Changes to a minibinder against a DUF371 protein

The target was a DUF371 domain-containing protein from Euryarchaeota, possibly a single domain of it. Its binding site combined charged side chains on strands with surrounding loops that offered both polar and hydrophobic contacts. No binder described here was made or tested, and all structures and binding effects are predictions.

Target sequence: MAAQEHVQCRGHPLVLSTHPTTFEVTAEDHLTENGNCIIGIAADKGCAGLSSAFRQALARDDAILHTRLECGGVVAEIVSRGSAKMTLDHPTDMVWRKSTFVCGRTIGILSDRVALTLPRDLVKNLAAGKEMTVTLRVTRPGQGS

Starting binder, 64 residues: MKKKIVEFLKNLFDKTIKEEGVSSNSSSYLDDKFEEVLESLDEELKEFAIKFYLELSYFVFIAR

Computed backbone of the complex, before any changes:
């Protein structure tokens, strides 16, 4: 059984997308060059804003998170895992991690892409300040094969 | 050894928040620094360190 969410946000001229182990979307509306993991700002929700059904589906060790980023007609797809340790209670942030570290803003672990490895055409559109749609879908092994 | 981890993390949080405030940037910076610490710890100590870090992070960033 698949659960879905949509998050609307936008890029910013200071989006670098150079962090080697994470990428992040945040509801905060400002960015500095120190935030090199942040690719989207002014998001309409953080982890705490996700539906109860979506959070329950994702907070499982067998959950697979499919993330689709679309900005300016450029698409990136990221596959990561959920975790029973996920609390998904951070009010503004969503972080995808290459590692297995889970905190209240972690939405994906063992992510197959991070800020550094996202398509540079996508990053150029984000640095131009364009709007981004984030589509999130949770599946389990054997689902959607 | 646990006592040293506690003091280190408390000081790291205090310094970071005092210098940069509460934000996504400071949360990300702290997460990065903490993951560096995790890589240097014995497995037995990692579980303790994670639990303590998450308590601090919750009080600073979520329970405010």
């Amino acid at each position: 059984m698949a659960a879905q969410e949509h998050v609307q946000c936008r890029g910013h001229p200071l989006v670098l997308s150079t962090h080697p182990t994470t990428f992040e979307v945040t509801a905060e509306d400002h960015l500095t060059e120190n935030g090199n993991c942040i690719i989207g700002i002014a998001a309409d929700k953080g982890c705490a804003g996700l539906s109860s059904a979506f959070r329950q589906a994702l907070a499982r060790d067998d959950a697979i998170l499919h993330t689709r980023l679309e900005c300016g007609g450029v698409v990136a797809e990221i596959v990561s895992r959920g975790s029973a340790k996920m609390t998904l209670d951070h009010p503004t942030d969503m972080v995808w991690r290459k590692s297995t570290f889970v905190c209240g803003r972690t939405i994906g672990i063992l992510s197959d892409r991070v800020a550094l490895t996202l398509p540079r055409d996508l990053v150029k559109n984000l640095a131009a300040g364009k709007e981004m749609t984030v589509t999130l879908r949770v599946t389990r092994p054997g689902q959607g094969s | 050894m646990k006592k040293k981890i506690v003091e280190f993390l408390k000081n790291l949080f205090d310094k970071t928040i005092k210098e940069e405030g509460v934000s996504s940037n400071s949360s990300s910076y702290l997460d990065d620094k903490f993951e560096e610490v995790l890589e240097s710890l014995d497995e037995e100590l990692k579980e303790f360190a994670i639990k303590f870090y998450l308590e601090l992070s919750y009080f600073v960033f979520i329970a405010r």

The starting binder met the site mainly through helix 2, which faced the target's acidic E24 and D93, basic R97 and R105, and aromatic F101. Helix 3 also reached F101, along with target D89, H90 and C103. Each mutant was made from the best design so far, called the baseline, and compared with it. All changes were in the binder.

1. S23T changed a loop serine that grazed target E28, and S27A changed a helix 2 serine that hydrogen-bonded to target R105 and lay against it. The pair was predicted to be inconsequential, and the baseline stayed. T23 still grazed E28, while A27 kept the packing without the hydrogen bond, suggesting that the hydroxyl at position 27 was dispensable.

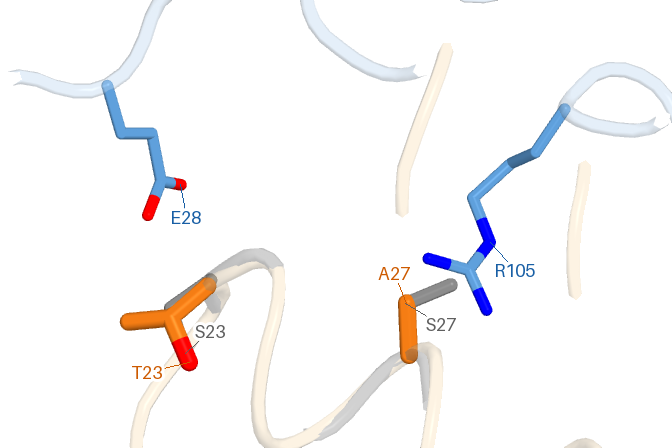
S27A and S23T near target E28 and R105, with old side chains in gray, new ones in orange and target residues in blue. Only one of the repeated predictions is pictured each time, with dashes for its possible hydrogen bonds; a bond that most other predictions lack is treated as absent in the text.

2. N25I replaced a helix 2 asparagine hydrogen-bonded to target T32, and I62V shortened a helix 3 residue resting on target D89 and H90. Together they helped predicted binding, and this mutant became the baseline. I25 lay against target T32, N34 and G35, while V62 met H90 and P91. Broader packing may have outweighed the lost hydrogen bond, although neither change was tried alone.

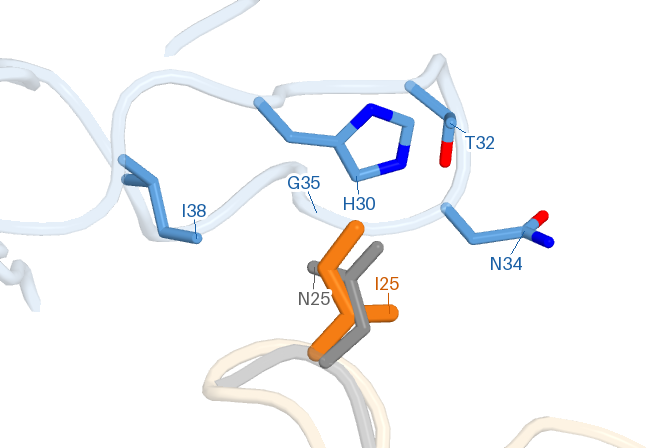
N25I beside target T32, N34 and G35.

3. S24A removed the hydroxyl from a helix 2 serine that hydrogen-bonded to target E24 and D93 and, through the backbone, to E28. Y58F altered a helix 3 residue in light contact with target D89. The pair severely impaired predicted binding and was dropped. No reliable binding arrangement emerged. Losing a donor beside two carboxylates was a plausible cause, but Y58F could have contributed.

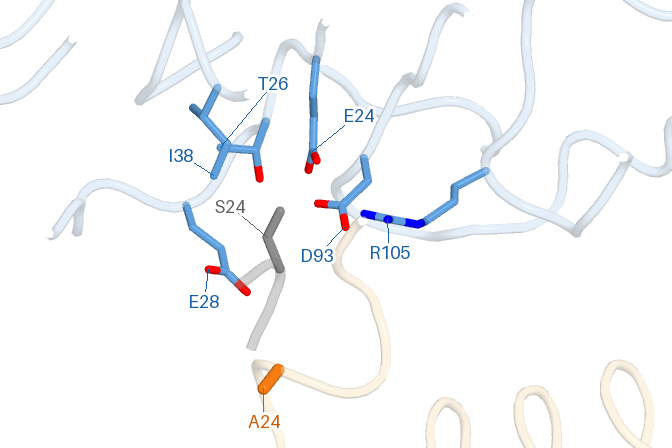
S24A laid onto the baseline's pose, near target E24, E28 and D93.

4. S23T, at the loop position skimming target E28, came with E36K, at a helix 2 position with no lasting target contact. This mutant was expected to bind about as well as the baseline, which was retained. T23 stayed peripheral and K36 found no steady partner, probably explaining why the charge reversal was tolerated. Binder S24 lost its hydrogen bond to target E24 without evident cost.

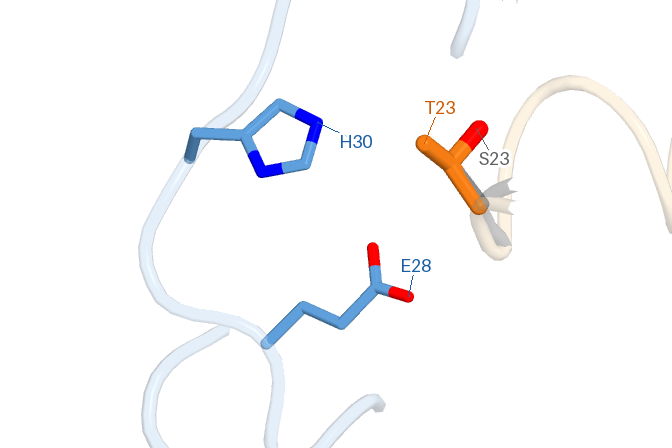
S23T with target E28 and H30.

5. S23T, again beside target E28, accompanied L54N, which replaced a helix 3 leucine resting against target C103. The changes left predicted binding about level and were not carried forward. N54 kept the C103 contact and hydrogen-bonded to the backbone of target V102, which may have compensated for its reduced hydrophobicity. T23 brushed target E28 and H30, while binder V62 lost its packing against target P91.

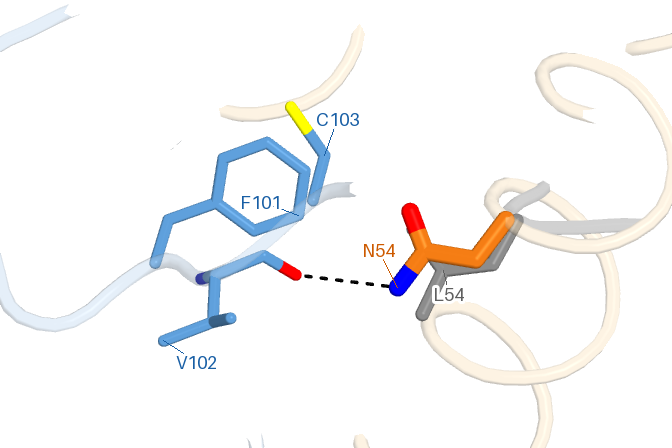
L54N with target F101, V102 and C103.

6. S23T and L54Q replaced the same serine near target E28 and the same leucine on target C103. This combination hurt predicted binding, so the baseline stood. T23 settled against target H30, and binder V62 again left P91. Q54 bonded to the backbone of target V102 but no longer packed against C103. Comparison with mutant 5 suggested that the longer amide fitted less well, and that the hydrogen bond could not replace the packing.

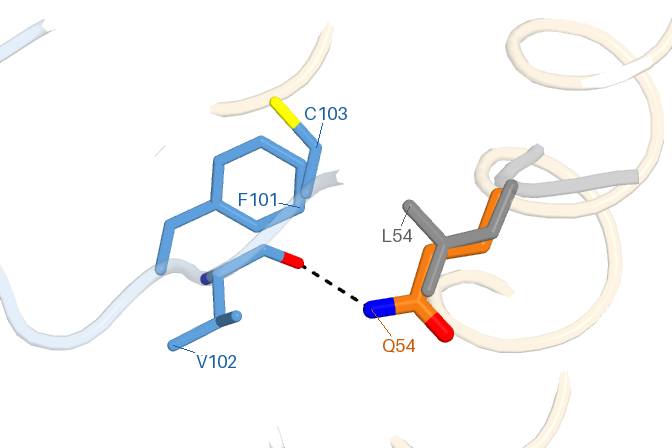
L54Q with target F101, V102 and C103.

7. S27Y enlarged the serine against target R105, while D31I replaced a helix 2 aspartate that formed salt bridges with target R97 and R105 and lay against R97 and F101. The computed effect was strongly detrimental, and the mutant was discarded. It could not be placed on the target with confidence. Isoleucine cannot pair with arginine's charge, and tyrosine may have crowded R105, so either could have been responsible.

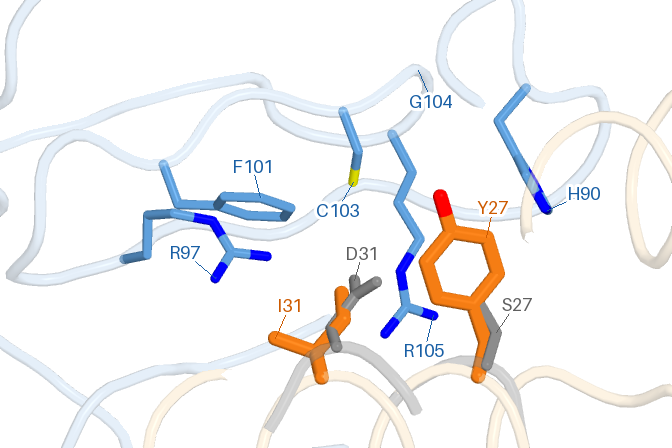
D31I and S27Y near target R97, F101 and R105.

8. D31E lengthened the aspartate bridging target R97 and R105, and V62I restored isoleucine where valine touched target H90 and P91. In the prediction they weakened binding, and neither was kept. E31 preserved both salt bridges but lost the packing against R97 and F101, and binder E35 lost its contacts with target S99 and F101. I62 returned to target D89 and H90, and I25 gained target L31. Charge alone may have been insufficient at position 31, though the reversion at 62 clouded that inference.

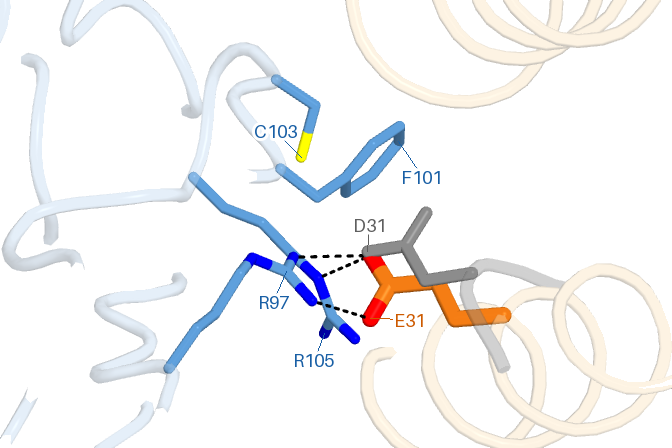
D31E with target R97, F101 and R105.

9. D31R reversed the charge facing target R97 and R105, and L38K replaced a helix 2 leucine at the edge of target F101. These changes greatly impaired modelled binding and were set aside. The complex was too uncertain to assign contacts. Repulsion was a likely reason, since the mutant removed an acid and brought positive charges toward the target's arginines.

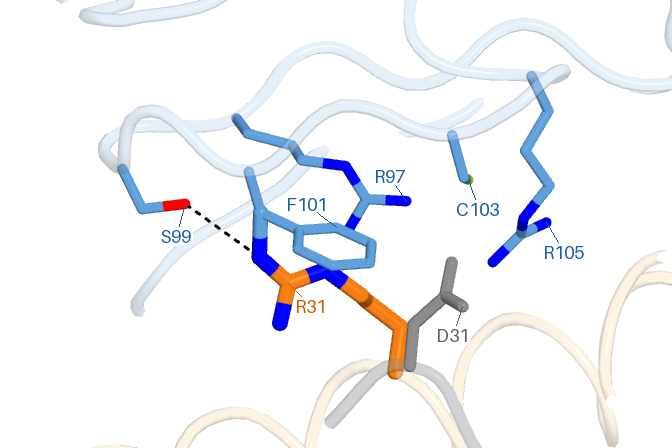
D31R with target R97, F101 and R105.

10. S24N changed the serine bonded to target E24, D93 and E28, and S27Y changed the one against target R105. The mutant was expected to bind far less tightly than the baseline, which remained in place. No dependable pose was found. Both side chains had grown, so they may have kept helix 2 from seating closely.

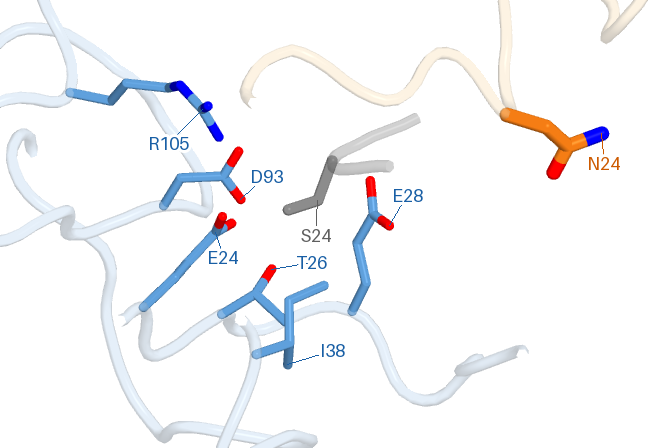
S24N laid onto the baseline's pose, near target E24, T26 and D93.

11. S27W replaced the serine on target R105, while E35Q neutralized a helix 2 glutamate that paired with target R97, hydrogen-bonded to S99 and leaned on F101. The changes rendered predicted binding much weaker and were not retained. With the pose unresolved, the bulk of tryptophan and the loss of a salt bridge were both possible explanations.

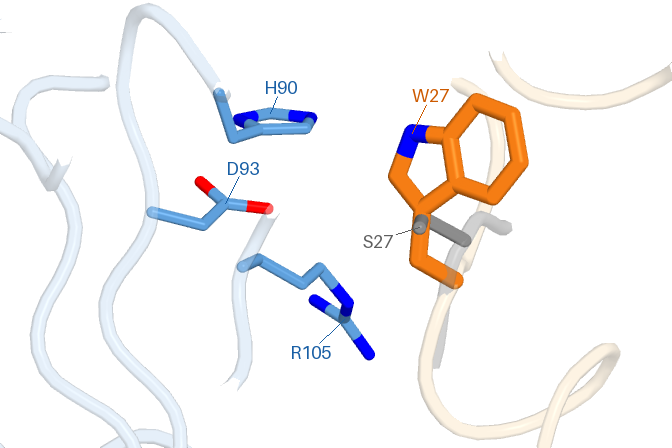
S27W laid onto the baseline's pose, near target H90, D93 and R105.

12. S24R and S27N replaced the serines facing the target's acidic cluster and R105, respectively. They hurt predicted binding badly, leaving the baseline unchanged. No trustworthy contacts could be read. Arginine might seem suited to target E24 and D93, but its length and the nearby R105 may have counted against it, and the effect of S27N could not be separated.

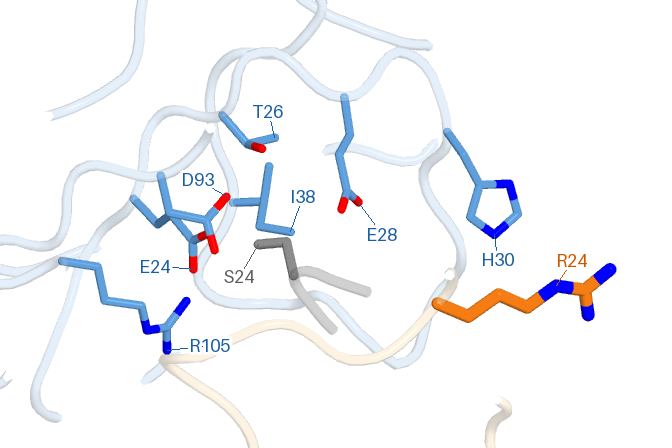
S24R laid onto the baseline's pose, near target E24, D93 and R105.

13. Y53M and F61K removed aromatic rings from helix 3, the first resting on target F101 and the second just reaching target H90 and P91. The pair was computed to be highly detrimental and was dropped. The binder had no convincing placement. Lost aromatic packing against F101 could have explained this, as could a disturbance of the binder's own fold.

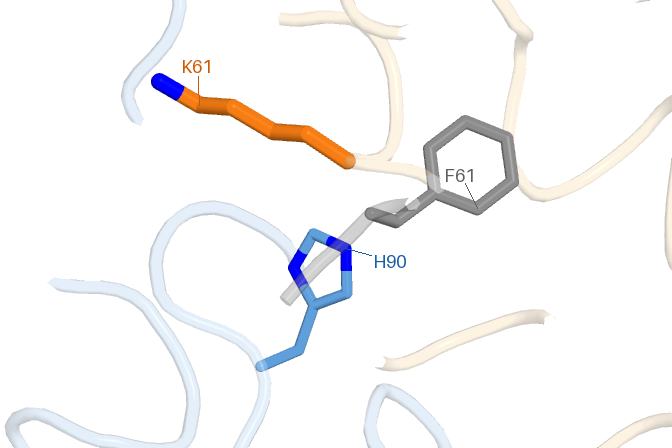
F61K laid onto the baseline's pose, beside target H90.

14. D31W and E35T replaced both helix 2 acids that paired with target R97 and touched F101, with D31 also bridging to R105. Predicted binding fell steeply, and the baseline held. The resulting geometry was uncertain. The arginines had probably lost their charge partners, and tryptophan may also have been too large for the space.

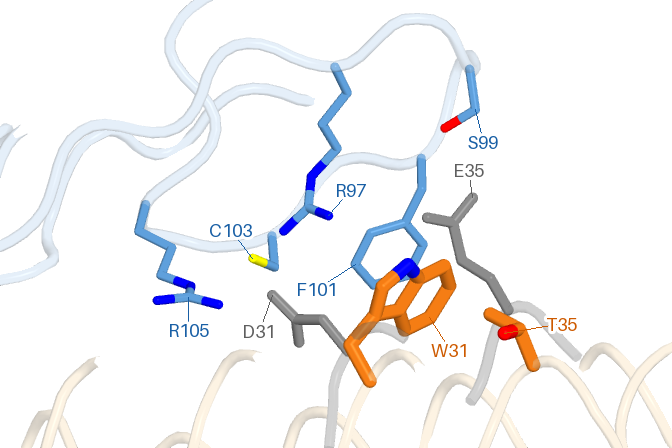
D31W and E35T near target R97, S99, F101 and R105.

15. E20H changed a helix 1 glutamate that grazed target N34, and F61Q changed the phenylalanine loosely touching target H90 and P91. The pair improved predicted binding and entered the baseline. H20 made no stable target contact, whereas Q61 packed against P91. Binder I25 gained target L31, S27 lost a hydrogen bond to target R105, and V62 left H90 and P91. This mixed exchange did not clearly explain the gain, and neither change could take sole credit.

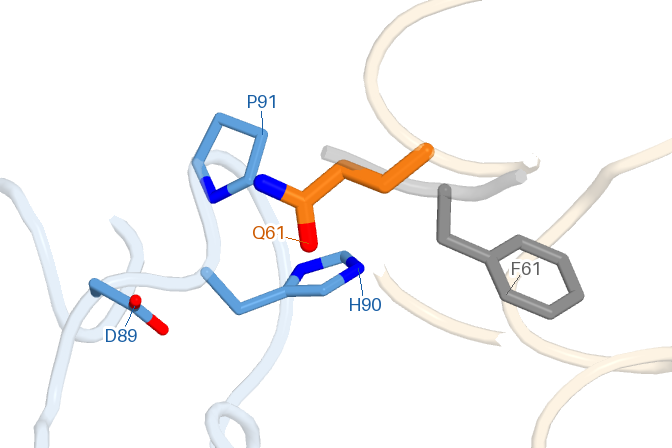
F61Q with target D89, H90 and P91.

16. D31L replaced the aspartate bridging target R97 and R105, and D32E lengthened its helix 2 neighbor, which hydrogen-bonded to target H19. This mutant was expected to bind much less tightly than the baseline and was discarded. Its position on the target was unresolved. Loss of the salt bridges would fit the other results at position 31, though D32E may have added to the damage.

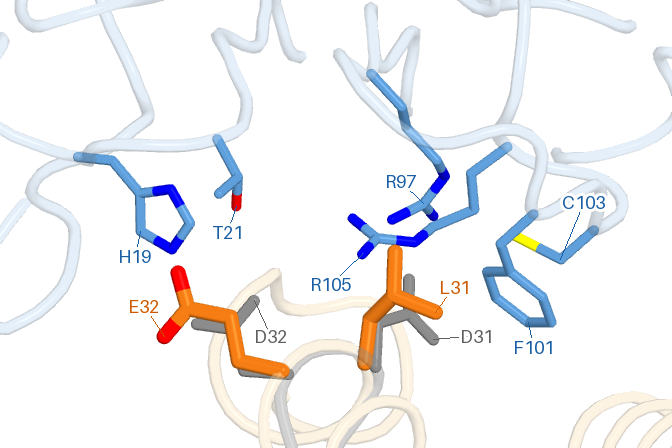
D31L and D32E laid onto the baseline's pose, near target H19, R97 and R105.

The best design was mutant 15, which carried E20H, N25I, F61Q and I62V and was predicted to bind far better than the start, with a confidently modelled interface.

Final binder: MKKKIVEFLKNLFDKTIKEHGVSSISSSYLDDKFEEVLESLDEELKEFAIKFYLELSYFVQVAR

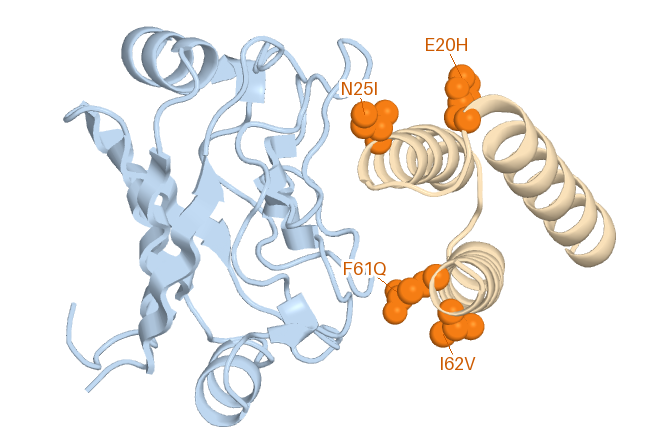
The whole final complex, with the target in pale blue, the binder in pale orange and side chains that differ from the start as orange spheres.

The predictions favored an acidic face on helix 2, with binder D31 pairing with target R97 and R105, and E35 meeting target R97, S99 and F101. Every mutant that removed either charge fared far worse, and even the one carrying D31E lost ground. Binder S28 and D32 kept hydrogen bonds to target E24 and R105 and to target H19, respectively. Small residues appeared to suit binder positions 24 and 27. Serine was preferred at 24, although it ended up packing against target T26 with only its backbone bond to E28 remaining. Serine or alanine served at 27.

Around this polar center, the favored design placed binder I25 against the target loop from L31 to G35, F34 and Y53 against target F101, and Q61 against target P91. Position 54 accepted leucine or asparagine, both of which packed against target C103. Because the changes came in pairs, these preferences for single positions remained inferences. On that footing, the predictions favored keeping the ring at 53 and avoiding larger side chains at 24 and 27, neutral or positive residues at 31, neutral ones at 35, and glutamine at 54.